Student: The target is a bacterial transcriptional regulator: MVKRTPKRRSIIKTVDEEYKLTKPRKGAKLRREVWQSEDGEVVRYNLAYINHRICGRDNGRVLGYDNSHEGHHRHFMGSVEPVLFDSYETIVQRFEDEPAGMWRKEDEQAKSQGYRGHRNR

The starting minibinder is: MSEEKIPYVEIAQLRIRQANGDEVEVNRKRVRRVPEDFDVEDLKADFDPTEGLPSGFFEDYEILSLSRAFVRAEDLQ

The predicted pose of the binder on its target:
């Protein structure tokens, strides 16, 4: 009577976070999920900046990094491309660095469009 | 010398102020696997609310509460 149960706990979810963004990105969010083995190795991760106003595809992922479907991938505006994997720490650094530039571009585009289009969109 | 690692759970409530002055409150749970003989004082010094978050996400934060405890692996989820 041996049950196959998860009580061995060889892999656990160590991070499960969601952060809501405020103006001018109200409705957008950051998502972080990380799973680690018993020795502390990161075996799965999902890092995402989600904004459905900008990206209608890929569940709104403007930028994402994950490894849930064989290999390591970068999601960007609906496209999915393999990334060269060096380490999880390198992936995290990209996720820490890249959104700031995206947010600057979003703000610049909104200014050039908003002067004529106005805010009720 | 194979020590089994045990879960150490950290639960925090944060108030995060973003660049436009708006604030959001979040509950955040993180788990570490540490050796059974790990000195918890080393973990207390290692709390960093900004770890893993994009630069530019927030101007400031406040820790509203922080709770840390060892748990057994079978007690997780």
């Amino acid at each position: 009577m041996v049950k196959r149960t998860p009580k061995r706990r060889s892999i656990i979810k160590t991070v499960d976070e969601e952060y809501k963004l405020t103006k001018p990105r109200k409705g957008a969010k950051l998502r972080r999920e990380v799973w680690q083995s018993e020795d502390g190795e990161v075996v799965r991760y999902n890092l995402a900046y989600i904004n459905h106003r900008i990206c209608g595809r890929d569940n709104g992922r403007v930028l994402g990094y994950d490894n849930s479907h064989e290999g390591h991938h970068r999601h960007f505006m609906g496209s999915v491309e393999p990334v060269l994997f060096d380490s999880y720490e390198t992936i995290v650094q990209r996720f820490e660095d890249e959104p700031a530039g995206m947010w600057r571009k979003e703000d610049e585009q909104a200014k050039s469009q908003g002067y004529r289009g106005h805010r009720n969109r | 010398m194979s020590e089994e690692k045990i879960p150490y759970v950290e639960i925090a409530q944060l108030r995060i102020r973003q660049a436009n002055g708006d604030e959001v409150e979040v509950n955040r749970k993180r788990v570490r696997r540490v050796p059974e003989d790990f000195d918890v004082e080393d973990l207390k010094a290692d709390f960093d609310p900004t770890e893993g978050l994009p630069s530019g996400f927030f101007e400031d934060y406040e820790i509203l509460s922080l709770s840390r405890a060892f748990v057994r692996a079978e007690d997780l989820q």

All structures and binding changes here are computed predictions, not laboratory measurements.

The first trial is Arg28His+Arg33Tyr+Leu53Tyr. Binder Arg28 forms a salt bridge with target Glu17 and a hydrogen bond with target Tyr19, Arg33 lies against target Ile12 and Glu38, and Leu53 touches target Tyr19. Which way does affinity move?

Tutor: Sharply downward, in the prediction. The binder can no longer be placed reliably. Losing the salt bridge may contribute, but the three effects cannot be separated.

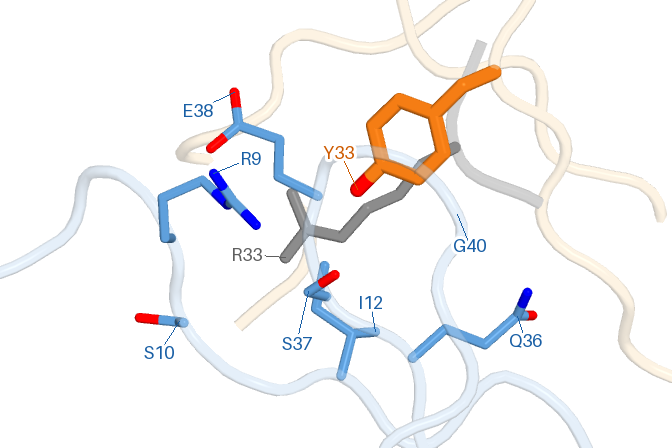
Arg33Tyr near target Ile12 and Glu38, with the old side chain gray, the new one orange and target residues blue. The close-ups each come from a single predicted structure, whose polar contacts are dashed; only those that persist from model to model count as bonds in the text.

Student: Binder Asn20 hydrogen-bonds to target Thr22 and Lys23, Arg28 pairs with target Glu17, and Phe57, in a loop, contacts target Tyr19, Leu21, Leu30 and Trp103. How would you categorise Asn20Glu+Arg28Lys+Phe57Val?

Tutor: Predicted to be affinity-reducing. Lys28 preserves arginine's interactions, but Glu20 has no lasting partner and Val57 reaches only target Trp103, so those two are the likelier causes.

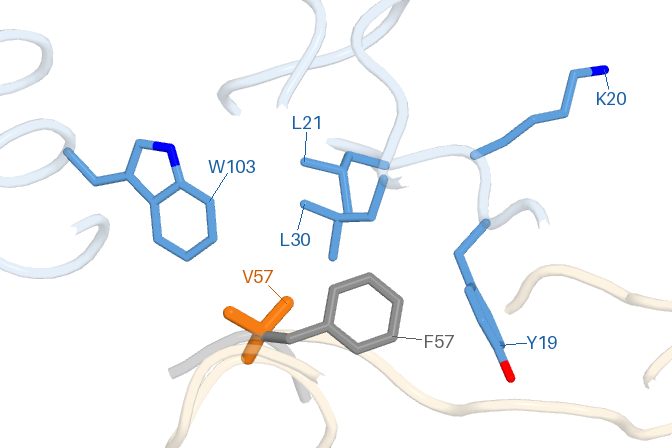
Phe57Val with target Tyr19, Leu21, Leu30 and Trp103.

Student: Binder Glu51 grazes target Arg32 and Glu96, Leu53 touches target Tyr19, and Gln77 has no regular contact. Does Glu51Arg+Leu53Gln+Gln77Tyr outperform the starting design?

Tutor: No, predicted performance is on par, so the start remains the working design. The binder shifts: its first strand loses contacts with target Tyr19 through Leu21, while its second gains bonds to target Thr22 and Arg25. These may cancel out.

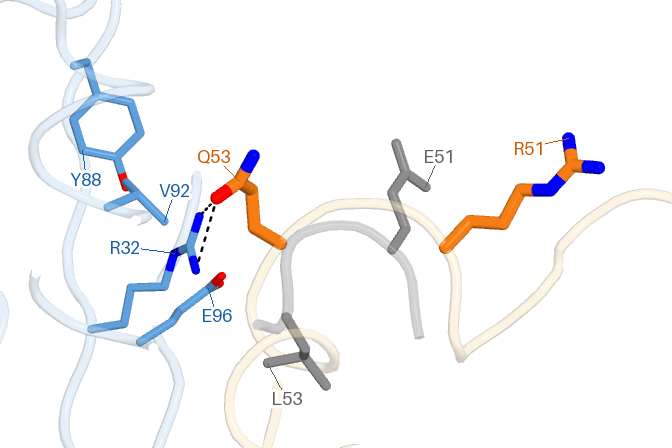
Leu53Gln+Glu51Arg near target Arg32 and Glu96, with the old binder overlaid on the new pose.

Student: Glu51Leu+Phe57Met+Leu76Gly changes the lightly engaged Glu51, the Phe57 ring beside target Trp103, and Leu76, which touches target Ile12. Has binding improved?

Tutor: No, predicted binding declines steeply. No dependable arrangement emerges, so there are no new contacts to explain why.

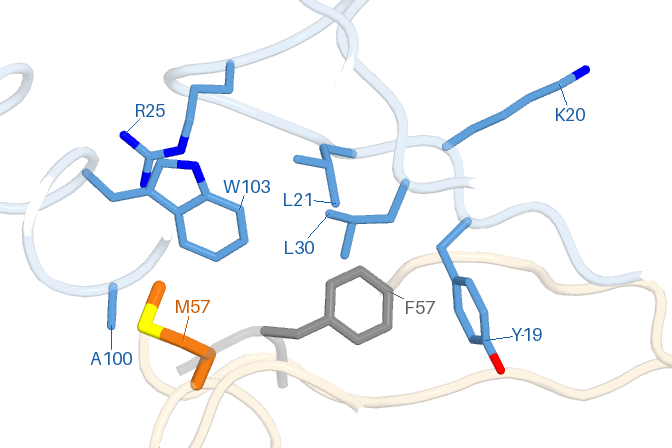
Phe57Met among target Tyr19, Leu21, Leu30 and Trp103.

Student: Phe57Ala alone removes that ring from target Tyr19, Leu21, Leu30 and Trp103. Where does affinity go?

Tutor: Upward, as modelled, and this becomes the working design. Ala57 has no stable contact, but the binder shifts, giving up first-strand contacts as Glu23 pairs its backbone with target Thr22 and Asp22 forms a salt bridge with target Arg25. Less bulk may let the second strand settle, though a similar shift brings no gain in the third trial.

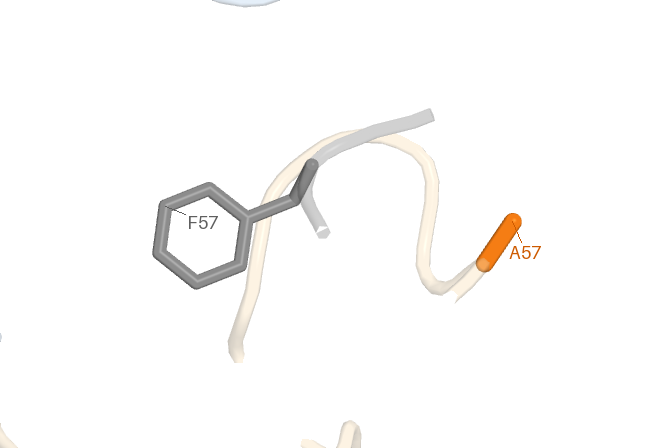
Phe57Ala, with the old binder overlaid on the new pose.

Student: Binder Arg28 now rests against target Glu17, Arg30 forms a salt bridge with it, and Gln77 remains free. What category fits Arg28Lys+Arg30Thr+Gln77Phe?

Tutor: Strongly affinity-reducing, by prediction, with no reliable placement. Altering both arginines beside target Glu17 may weaken the charge pairing, but neither substitution is isolated.

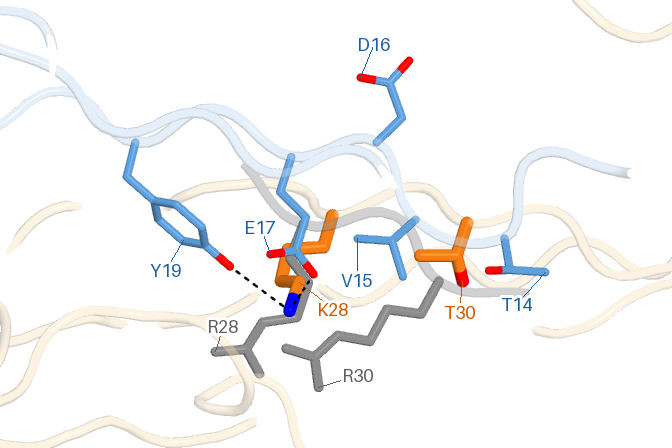
Arg28Lys+Arg30Thr beside target Val15, Glu17 and Tyr19.

Student: Binder Glu25, in the second strand, pairs its backbone with target Lys20 and touches target Thr22. Is it correct that Glu25Lys outperforms the working design?

Tutor: No, it is predicted to underperform by a wide margin. The binder moves, losing backbone pairing with target Lys20 and Thr22. A positive charge beside target Lys20 plausibly pushes the strands apart.

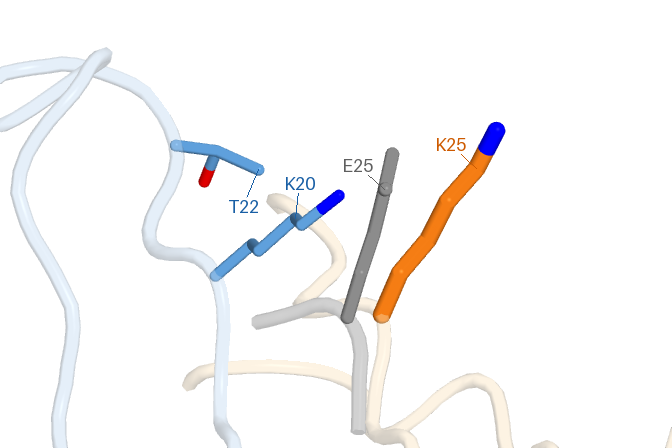
Glu25Lys beside target Lys20 and Thr22.

Student: Binder Asp22 contacts target Pro24 and Arg25, Val31 pairs with target Thr14, and Pro54 sits against target Leu30 and the stretch from Glu96 to Trp103. Does Asp22Met+Val31Thr+Pro54Leu improve binding?

Tutor: Yes, computed binding improves, and all three carry forward. Met22 trades a salt bridge for packing against target Leu21, Pro24 and Trp103, and Thr31 keeps the backbone pairing. Leu54 touches target Leu30 and Trp103, and its backbone hydrogen-bonds to target Glu96. The nonpolar packing may help, as may the backbone NH that proline lacks.

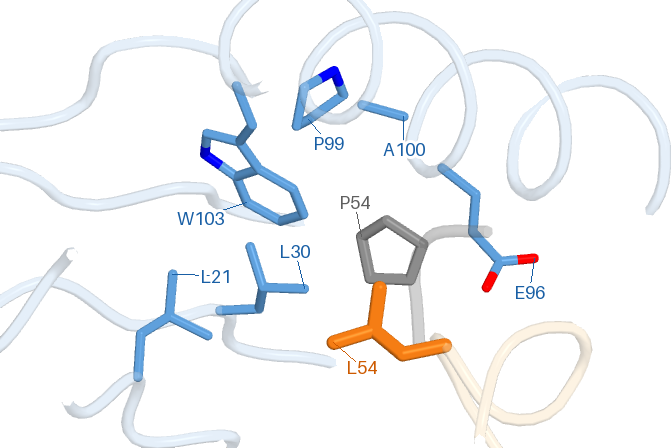
Pro54Leu with target Leu30, Glu96 and Trp103.

Student: Binder Glu25 pairs with target Lys20, Val26 touches target Tyr19, and Leu53 nestles among target Tyr19, Leu30, Arg32, Phe95 and Glu96. Which direction does affinity take with Glu25Lys+Val26Gly+Leu53Tyr?

Tutor: Downward, in the prediction. Gly26 hardly reaches target Tyr19, Tyr53 loses target Arg32 and Glu96, and Leu54 loses its bond to target Glu96. Lys25 stays paired but is already suspect, and flexible glycine may also loosen the strand.

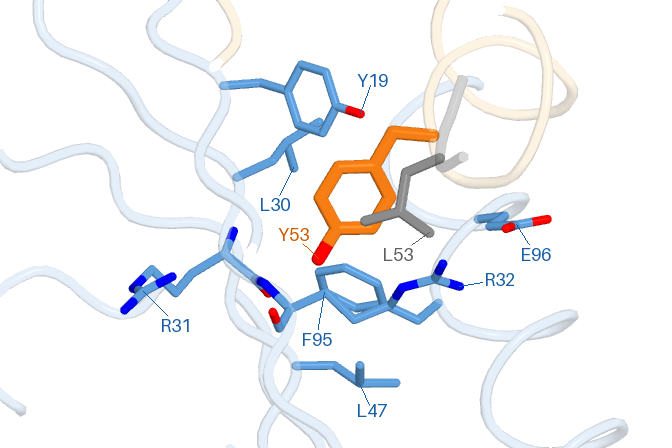
Leu53Tyr among target Tyr19, Leu30 and Phe95.

Student: Binder Val26 touches target Tyr19, Lys29 pairs its backbone with target Asp16, and Glu59 has no regular partner. Categorise Val26Ile+Lys29His+Glu59Pro.

Tutor: Affinity-enhancing, as computed, and all three join the working design. Ile26 and His29 keep the same partners, and Pro59 has none. Binder Arg28 gains a salt bridge with target Glu17, though some packing is lost elsewhere. Isoleucine may cover the tyrosine better, or proline may stiffen the loop; the contacts do not settle it.

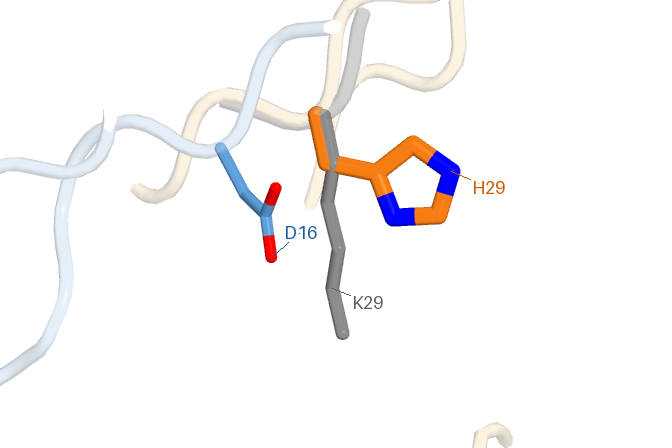
Lys29His beside target Asp16.

Student: Binder Ser55, in the loop, hydrogen-bonds through its backbone to target Glu96. Does Ser55Glu outperform the working design?

Tutor: No, expected performance is on par, and serine stays. The bond survives, presumably because it does not depend on the side chain.

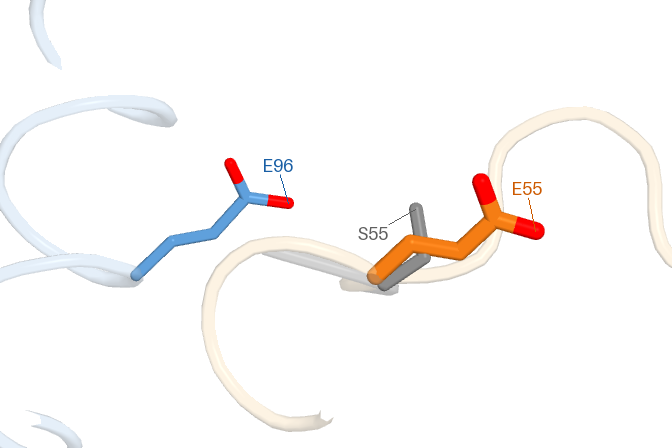
Ser55Glu beside target Glu96.

Student: Binder Glu25 pairs with target Lys20, Thr31 bonds to target Lys13 and Thr14, and Leu53 rests on target Tyr19. Is binding better with Glu25Tyr+Thr31Asn+Leu53Val?

Tutor: No, modelled binding declines. Both strand positions keep their hydrogen bonds, and Tyr25 adds contact with target Thr22, but the shorter Val53 only brushes target Tyr19. That thinner packing, or losing the negative charge near target Lys20, could be responsible.

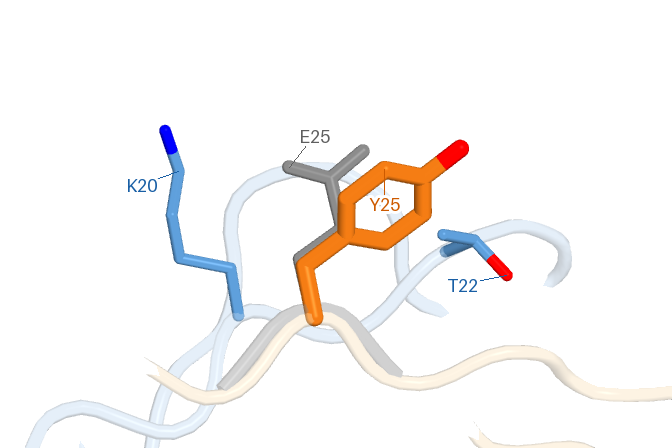
Glu25Tyr beside target Lys20 and Thr22.

Student: Binder Met22 touches target Trp103, while the backbones of Asn27 and Gly56 bond to target Glu18 and Glu96, respectively. Where does affinity move with Met22Ser+Asn27Lys+Gly56Asp?

Tutor: Predicted affinity stays about level, so none is kept. Both backbone bonds persist. Ser22 loses the tryptophan contact, while Asp56 gains a hydrogen bond to target Gln93 but sits near the like charges of target Glu96 and Asp97. Gains and costs may balance.

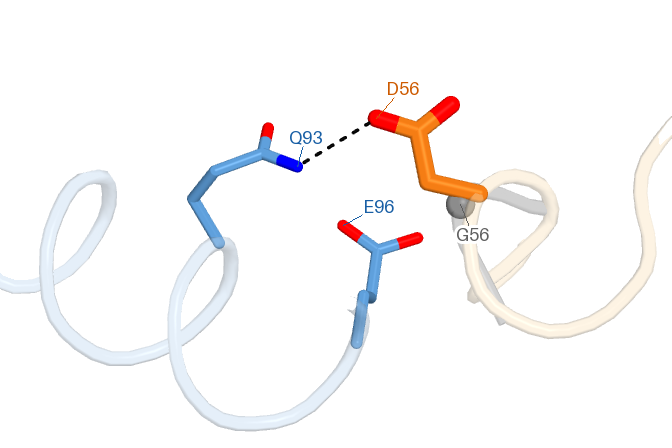
Gly56Asp with target Gln93 and Glu96.

Student: Binder Glu25 and Asn27 pair with target Lys20 and Glu18. Arg33 touches target Ile12, hydrogen-bonds to target Ser10 and forms a salt bridge with target Glu38. How do you classify Glu25Asp+Asn27His+Arg33Met?

Tutor: Affinity-neutral, by prediction, leaving the working design unchanged. Backbone pairing holds, Asp25 preserves the negative charge, and Met33 retains only target Ile12. Arginine's polar contacts here appear dispensable.

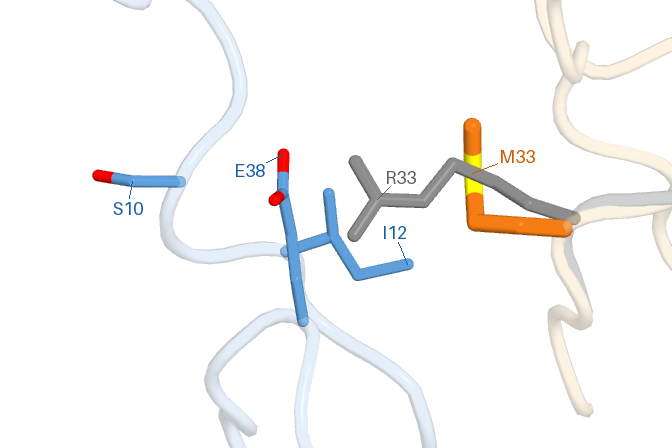
Arg33Met with target Ser10, Ile12 and Glu38.

Student: Binder Met22 touches target Trp103 and Glu23 pairs with target Thr22. Leu54 bonds through its backbone to target Tyr19 and also contacts target Arg32, Phe95 and Glu96. Does Met22Gln+Glu23Lys+Leu54Tyr outperform the working design?

Tutor: No, it is expected to underperform. Gln22 loses the tryptophan, Lys23 keeps only part of its bonding to target Thr22, and Tyr54 still packs but loses the backbone bond. The larger ring may displace the loop, though its effect is not isolated.

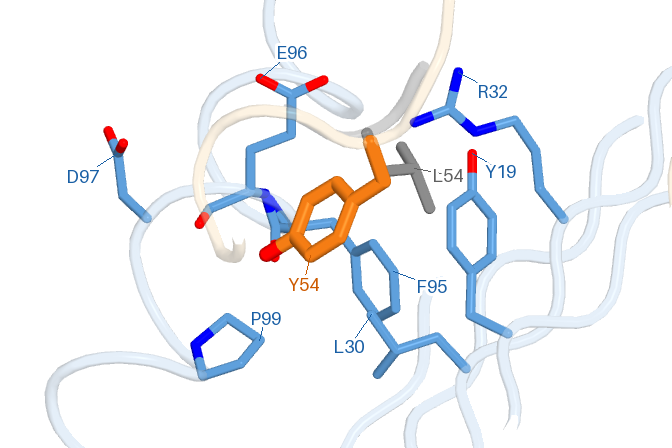
Leu54Tyr among target Tyr19, Leu30, Arg32, Phe95 and Glu96.

Student: Does Glu23Lys alone, at the position paired with target Thr22, improve binding?

Tutor: No, predicted binding is on a par, and glutamate stays. Lys23 keeps the same interactions, suggesting that the previous decline involves Met22Gln, Leu54Tyr or the combination.

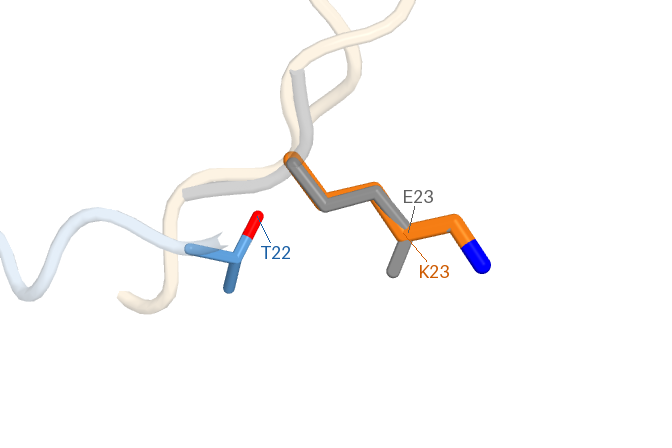
Glu23Lys beside target Thr22.

Student: Binder Tyr8, in the first strand, has no lasting target contact. Val24 touches target Tyr19 and Leu21, and Arg30 now only skims target Thr14 and Glu17. Which way does affinity move with Tyr8Val+Val24Leu+Arg30Leu?

Tutor: Upward, as modelled, and all three are kept. Val8 stays off the interface, Leu24 keeps the same partners, and Leu30 packs against target Val15. Binder Met22 regains target Leu21 and Pro24, although Phe58 loses target Leu21, Leu30 and Trp103. A better nonpolar fit along the strand is plausible, but no single substitution can take the credit.

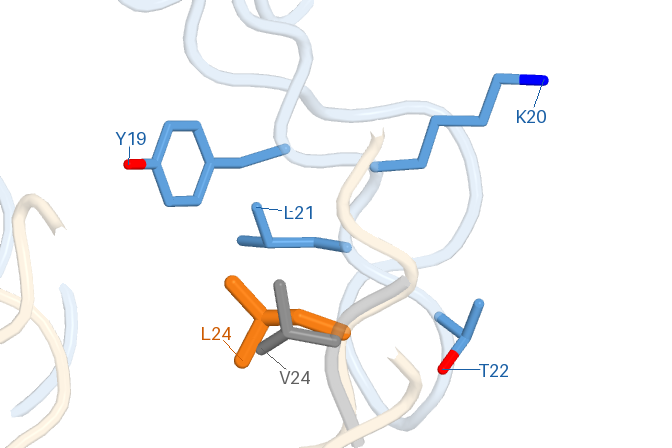
Val24Leu beside target Tyr19 and Leu21.

Student: Which design is best overall?

Tutor: That one, which is predicted to bind far better than the start and has a confidently modelled interface. It carries Tyr8Val+Asp22Met+Val24Leu+Val26Ile+Lys29His+Arg30Leu+Val31Thr+Pro54Leu+Phe57Ala+Glu59Pro.

Its sequence is: MSEEKIPVVEIAQLRIRQANGMELEINRHLTRRVPEDFDVEDLKADFDPTEGLLSGAFPDYEILSLSRAFVRAEDLQ

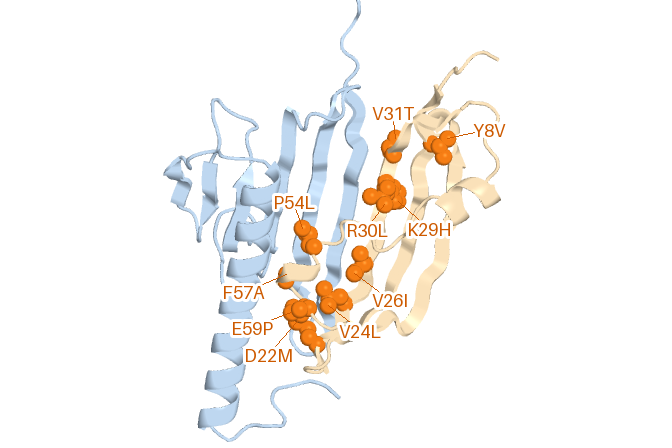
The final complex, with the target pale blue, the binder pale orange and side chains that differ from the start as orange spheres.

Student: What does this target want from a binder?

Tutor: The predictions favor a strand running alongside the target's own, with binder positions 23, 25, 27, 29 and 31 pairing backbones with target Thr22, Lys20, Glu18, Asp16 and Thr14. Several of these accept different side chains, but position 25 seems to prefer an acidic one. Between them, nonpolar residues suit the surface: Met22 against target Leu21, Pro24 and Trp103, Leu24 and Ile26 against target Tyr19, and Leu30 against target Val15. Binder Arg28 supplies a positive partner for target Glu17.

In the binder's loop, they favor leucines at 53 and 54 against target Tyr19, backbone bonds from 55 and 56 to target Glu96, and alanine over phenylalanine at 57. The clearest thing to avoid is lysine at binder position 25. Glycine at 26, tyrosine at 53 or 54 and replacing Arg28 also look unfavorable, though that evidence comes only from combined substitutions.